Varying a nanobody against bacterial RNA pyrophosphohydrolase

The target, bacterial RNA pyrophosphohydrolase: MEKPYRKNVGMVVFNARGEVLVGERTNFRGSWQFPQGGIDDGEEADSAAARELYEEVGVSNAKIVYEYPDWIRYDFPDTLPLNKHLRKFKGQTQKWFLLFWNGSAEDCQLDIHEREFEQVRFIPLRDCLSTVVSFKRDVYGRLVEAFEPIIRSYLDSERR

The starting nanobody: EVQLLESGGGEVQPGGSLRLSCAASGFTISSSAMSWYRQAPGKQREWVSTIDLLGRINYAESVKGRFTISRDNAKNTLYLQMSSLRAEDTAVYYCAKGKYPLGGYRLSSVDYWGQGTLVTVKP

This is the structural model for those sequences.
Amino acid sequence: MEKPYRKNVGMVVFNARGEVLVGERTNFRGSWQFPQGGIDDGEEADSAAARELYEEVGVSNAKIVYEYPDWIRYDFPDTLPLNKHLRKFKGQTQKWFLLFWNGSAEDCQLDIHEREFEQVRFIPLRDCLSTVVSFKRDVYGRLVEAFEPIIRSYLDSERR
Amino acid sequence: EVQLLESGGGEVQPGGSLRLSCAASGFTISSSAMSWYRQAPGKQREWVSTIDLLGRINYAESVKGRFTISRDNAKNTLYLQMSSLRAEDTAVYYCAKGKYPLGGYRLSSVDYWGQGTLVTVKP
């Protein structure tokens, strides 16, 4: 029986300048990613997104503006060190949300729960492709393509 | 309190036209994704069309070229102009407000439903 995929949610949080929130993982220095986490049994994906965002970066007032229409899968590479919980999975299947939040990196709280990120930053969306680990680069490329025009249009409509 | 009130349904001959209206209150329709759905007797409710915060419009393939979704922000009202109507368009038509301002064609993306208005295309 082939290993299942872990149901997961990812969150692209943008500010009024159109920059996106990324975090450097505590156990993987130099590895930056969007906030993400597992979906609990019986939990709706948007509820998981709100919970995980709060747990990882302390943000509770971001507004979901868009849900990526498809689930995006990626496989864990054979060389990736996996904890015991993750070893039973082939990779992740992720539902992605785009959220508006006009706070700053300094407003984030990284230790509400078990610390996931050592630090967080807002960066231009395209820069995420140069900072993400290679096996996630295809996923992030699809997100940049879909979200960049939406972010631009959303911010233009908010200024009117 | 969010309310959606559909009107404009009725009987029409094949090839005919109808304009459905959905008067919204309790929120601003221009800040939301607004959709039309329909439910034929004995069938599941199906998506027809959506207009979102950015004004992007999408249609189900079965109605493309025949139906036009629009909104009047001053009246806070959503419209569906239906033309070239066929027997298979007979259904109760529902106005829907989406959970998010963009996207969302799935039933799970609906926040609030209207009561529905019946459209009957005579055989």

The site centres on a target strand running from I64 to E67, with F97 and the loop residue P69 nearby. It is bordered by the acidic E44 and D46 and by a helix carrying I150, S153, Y154 and S157.

The nanobody, numbered sequentially along its chain, reaches this site mainly through CDR3. Its Y100 hydrogen-bonds to target D46, P101 and L102 rest on target V65, and R106 bonds to the backbone of target P69. From CDR2, L53 and L54 lie against the helix. All structures and binding effects described here come from computation, not from measurement. Each step changes the incumbent, the best design so far.

1. R56L in CDR2, together with P101M and L102W in CDR3, is expected to reduce affinity. In the starting design, R56 only grazes target Y66 and I150, while P101 and L102 sit on the strand, with L102 bonded backbone to backbone with target V65. The variant cannot be placed reliably, and no single change can be blamed.

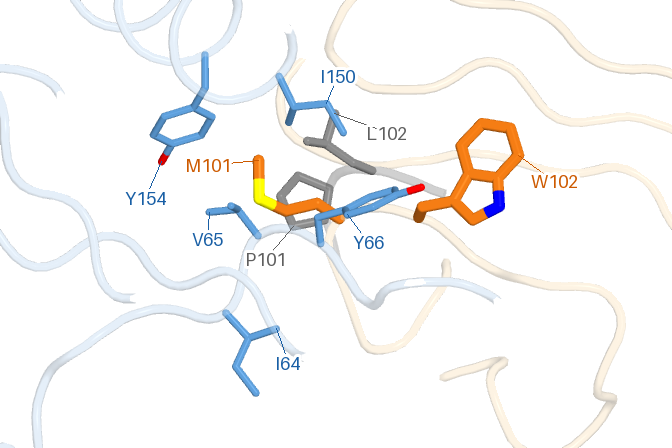
L102W and P101M laid onto the earlier pose near target I64, V65, Y66, I150 and Y154, with old side chains gray, new ones orange and target residues blue. Each close-up shows one of several predicted models, with close polar atoms joined by dashes; the text counts only contacts that most of the models share.

2. P101F alone is expected to give a weaker binder. Proline packs against target V65, whereas the phenylalanine variant has no dependable pose. Proline is compact and restricts the backbone, so it may both fit this spot and hold the loop in shape.

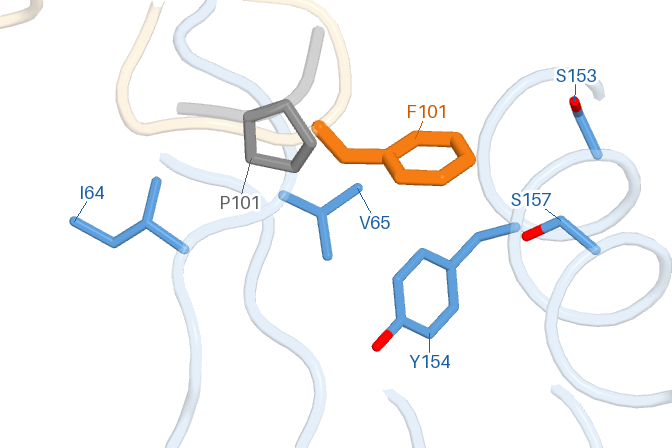
P101F with target I64, V65, S153, Y154 and S157.

3. R106S is expected to enhance affinity greatly, and this variant becomes the incumbent. Arginine's bond to the backbone of target P69 gives way to hydrogen bonds from serine's backbone and side chain to target E67. The binder's Y100 also gains packing on E67, and its L102 on target I150 and Y154. A short polar residue seems to let the whole loop settle more closely.

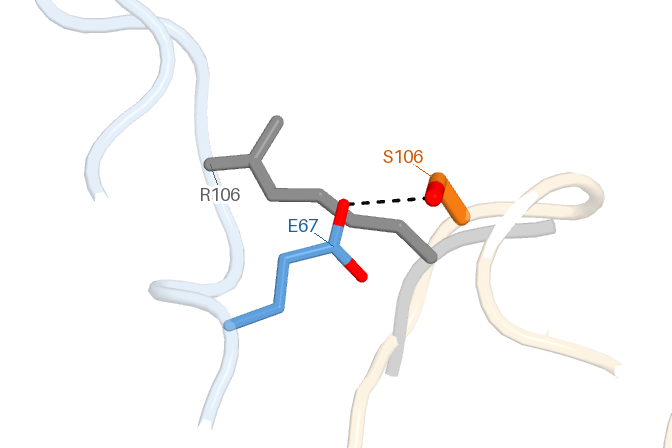
R106S beside target E67, with the old binder laid onto the new pose.

4. With Y100H, P101I and Y105T, the nanobody is expected to be a much weaker binder. In the incumbent, Y100 bonds to target D46 and covers I64, V65, E67 and F97, P101 meets target V65, and Y105 lies along target Y66, Y68 and P69. Replacing all three leaves no trustworthy pose, so their separate effects are unknown.

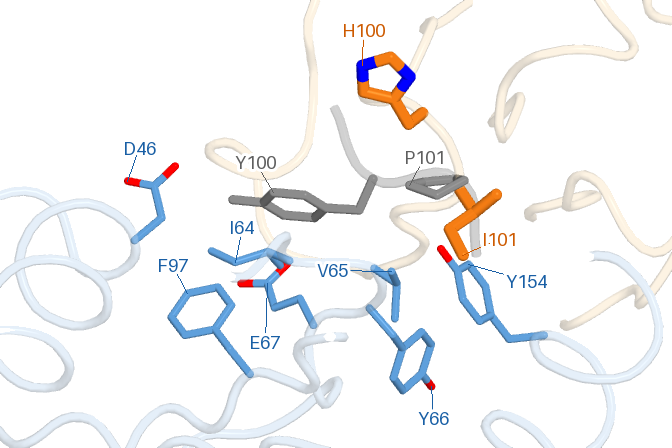
Y100H and P101I laid onto the earlier pose, near target D46, I64, V65, E67 and F97.

5. P101L is expected to reduce affinity sharply. Leucine is hydrophobic and could in principle take over proline's contact with target V65, yet the variant finds no convincing position. As with phenylalanine, this suggests that proline's shape matters beyond its nonpolar surface.

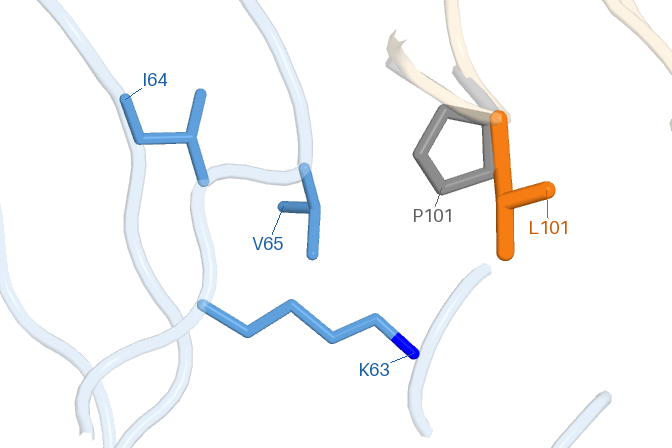
P101L with target K63, I64 and V65.

6. L54I, in CDR2, is expected to leave affinity about the same, and the incumbent stays. Both side chains pack against target S153. They are equal in size, and moving the branch point appears to matter little here.

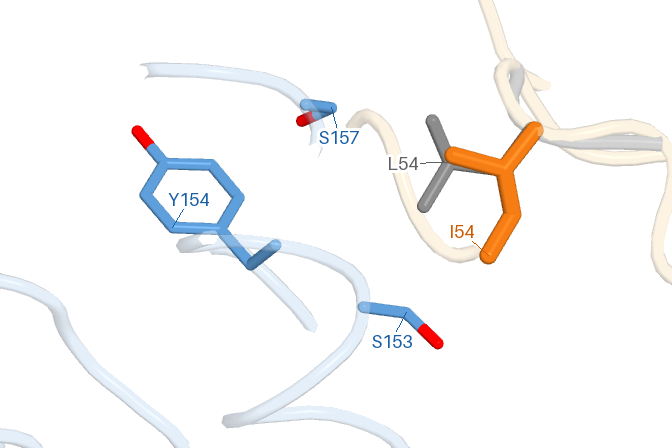
L54I with target S153, Y154 and S157.

7. The Y105W variant is expected to be a weaker binder. Tryptophan keeps the backbone bond to target E67 and the packing on Y66 and P69, but loses tyrosine's hydrogen bond to Y66 and its contact with Y68. The larger ring, which has no hydroxyl, apparently does not make up for these losses.

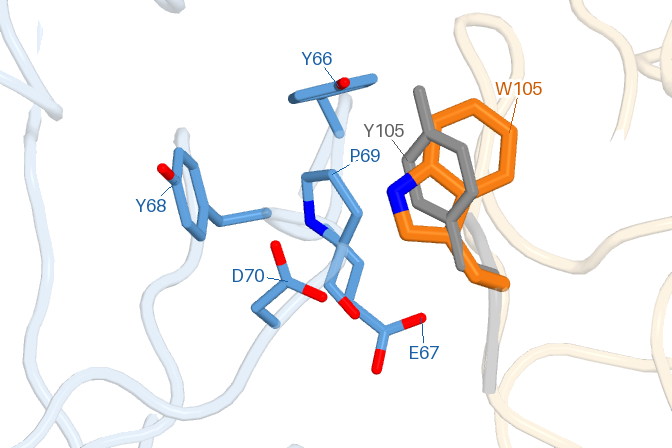
Y105W with target Y66, E67, Y68, P69 and D70.

8. G103P is expected to make a far weaker binder. Glycine forms a backbone-to-backbone hydrogen bond with target E67, and the proline variant has no reliable placement. Proline lacks an amide hydrogen and cannot adopt many of glycine's conformations, either of which could disrupt pairing with the strand.

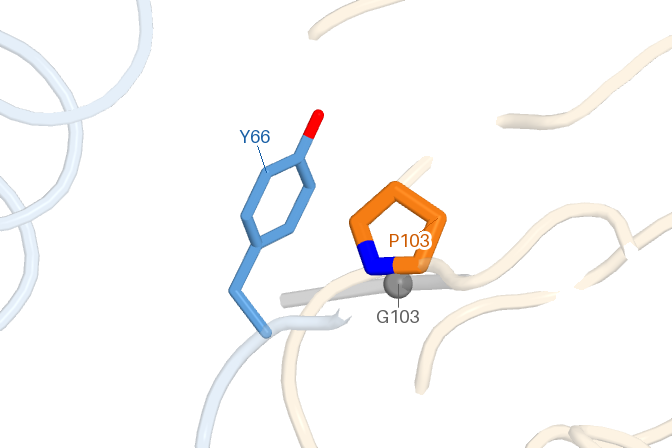
G103P beside target Y66.

9. L54V is expected to enhance affinity, and it joins R106S in the incumbent. Leucine packs on target S153, while the shorter valine only brushes S153 and S157. These contacts do not explain the gain, although the neutral result with isoleucine points to size more than branching.

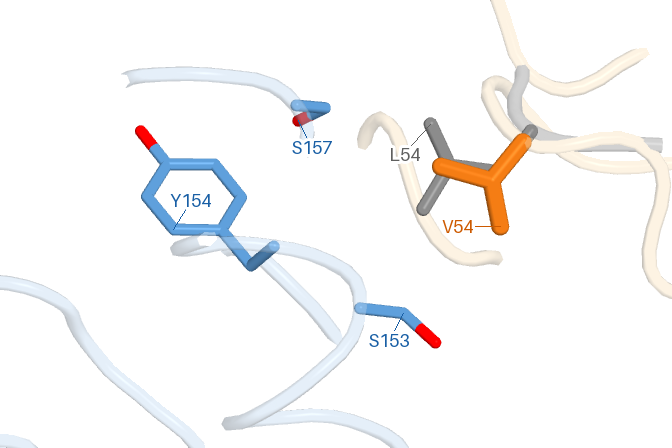
L54V with target S153, Y154 and S157.

10. S108H, in CDR3, is expected to reduce affinity. Serine scarcely reaches target E44 and D46, whereas histidine packs on E44 and hydrogen-bonds to it. However, the binder's Y105 loses its bonds to target Y66 and E67 and its packing on Y68. The new peripheral contact may draw the loop away from more valuable ones.

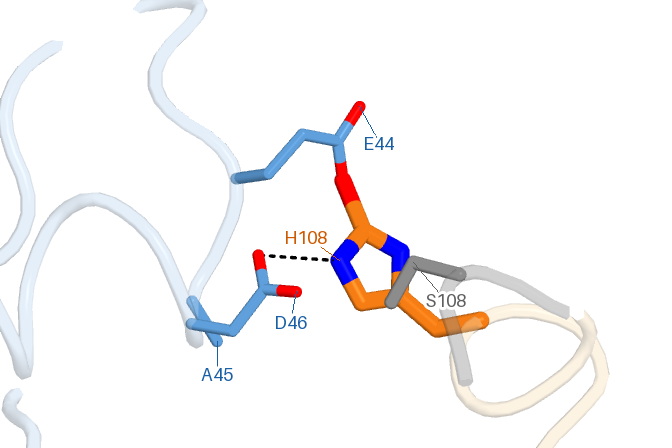
S108H with target E44, A45 and D46.

11. With Y105N, a weaker binder is expected. Asparagine retains the backbone bond to target E67 and the packing on P69, and adds a bond to the P69 backbone. It gives up the bond to target Y66 and the packing across Y66, E67 and Y68, which seems a poor trade.

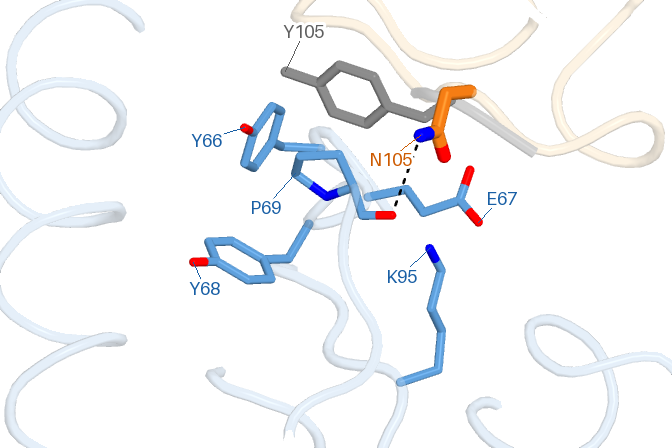
Y105N with target Y66, E67, Y68, P69 and K95.

12. Y105V is expected to reduce affinity as well. Valine keeps only the packing on target P69, and even the backbone bond to E67 disappears. All three single changes at this position lose the bond to target Y66 and the contact with Y68, which may account for tyrosine's advantage over them.

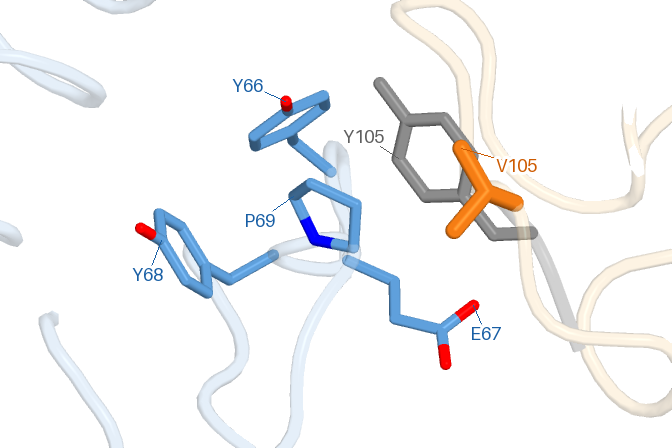
Y105V with target Y66, E67, Y68 and P69.

13. Combining S32D in CDR1 with R56T and P101G is expected to reduce affinity severely. In the incumbent, S32 has no lasting contact, R56 rests on target I150 and P101 on target V65. The variant yields no credible pose. A loop loosened by glycine would fit the other results at position 101, but this step does not isolate that change.

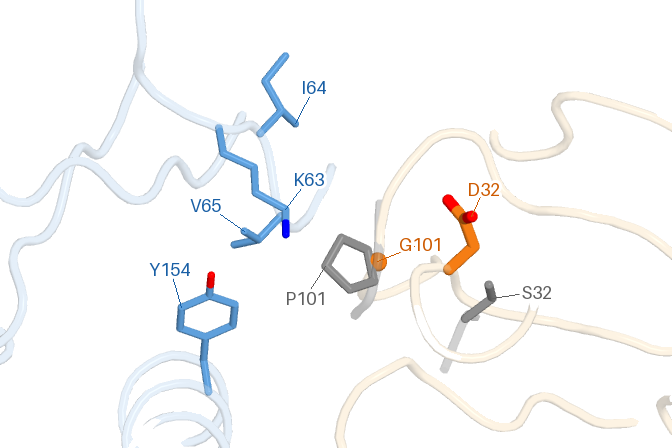
P101G and S32D with target K63, I64, V65 and Y154.

14. L102F, Y105R and L107E together are expected to give a stronger binder, and all three pass into the incumbent. Phenylalanine preserves the backbone bond with target V65 and the packing on Y66, I150 and Y154, and adds packing on V65 and S153. R105 keeps the backbone bond to target E67 and the contact with P69 but loses tyrosine's other interactions. Position 107 has no steady contact before or after. Fuller packing between strand and helix is a plausible source of the gain, though the changes are not tested separately.

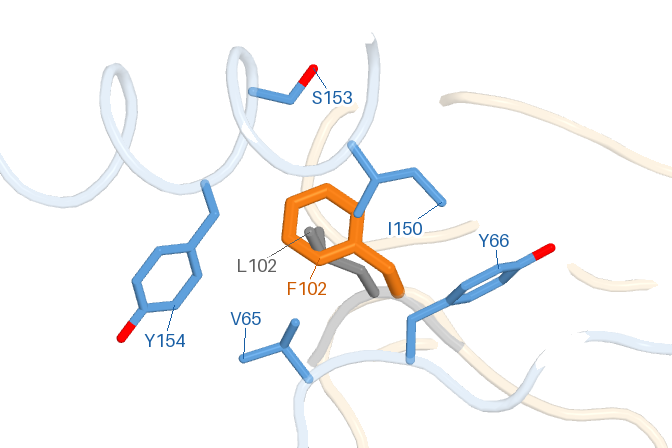
L102F with target V65, Y66, I150, S153 and Y154.

15. The variant with F102M, G104R and R105H is expected to be a much weaker binder. Methionine loses the packing on target Y66. R104 leans on target P69 where glycine merely skimmed E67, and H105 hardly reaches either. The binder's S109 gains a bond to target E67, but its G103, H105 and S106 all lack the incumbent's backbone bonds to that residue. This weakened pairing may explain the result, whichever change causes it.

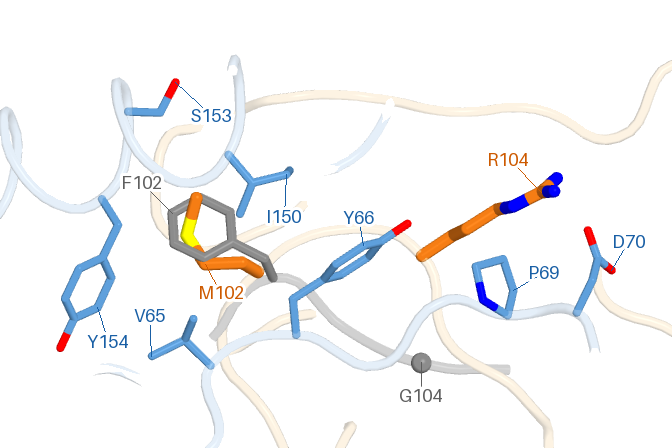
F102M and G104R with target V65, Y66, P69, I150, S153 and Y154.

16. Y100S is expected to reduce affinity greatly. Tyrosine hydrogen-bonds to target D46 and packs over I64, V65, E67 and F97, while the serine variant cannot be positioned with confidence. Serine keeps a hydroxyl but probably lacks both the reach for that bond and the surface to cover the patch.

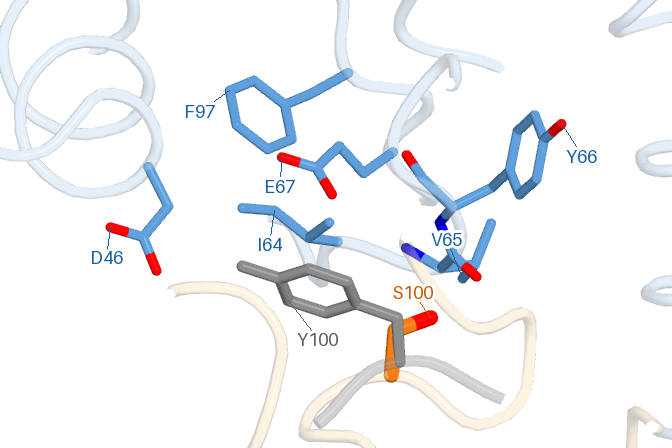
Y100S laid onto the earlier pose, near target D46, I64, V65, E67 and F97.

The best design overall is the incumbent from step 14, carrying L54V, L102F, Y105R, R106S and L107E. It is expected to be a much stronger binder than the starting nanobody, and its interface is predicted with confidence.

Its sequence: EVQLLESGGGEVQPGGSLRLSCAASGFTISSSAMSWYRQAPGKQREWVSTIDLVGRINYAESVKGRFTISRDNAKNTLYLQMSSLRAEDTAVYYCAKGKYPFGGRSESSVDYWGQGTLVTVKP

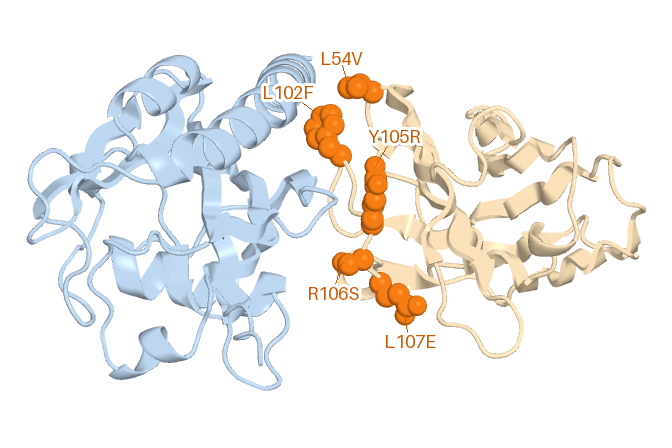
The final complex, with the target pale blue, the binder pale orange and the side chains that differ from the start as orange spheres.

Against this target, the predictions favor a CDR3 whose backbone lies along the strand, bonding to target V65 through position 102 and to target E67 through positions 103, 105 and 106. Proline at 101 and glycine at 103 appear to support that shape, and a small serine at 106 adds its own bond to E67.

Around this backbone, they favor tyrosine at 100 to span target D46 and the hydrophobic patch, with the binder's K99 forming a salt bridge to D46 in the final model. A large hydrophobic residue at 102 links strand and helix, and a compact valine at 54 suits the helix surface. At 105, tyrosine outperforms every single replacement tried, although arginine is accommodated alongside F102 and E107. The predictions disfavor replacing P101, shrinking Y100, putting proline at 103, and adding peripheral contacts at the expense of the backbone bonds to target E67.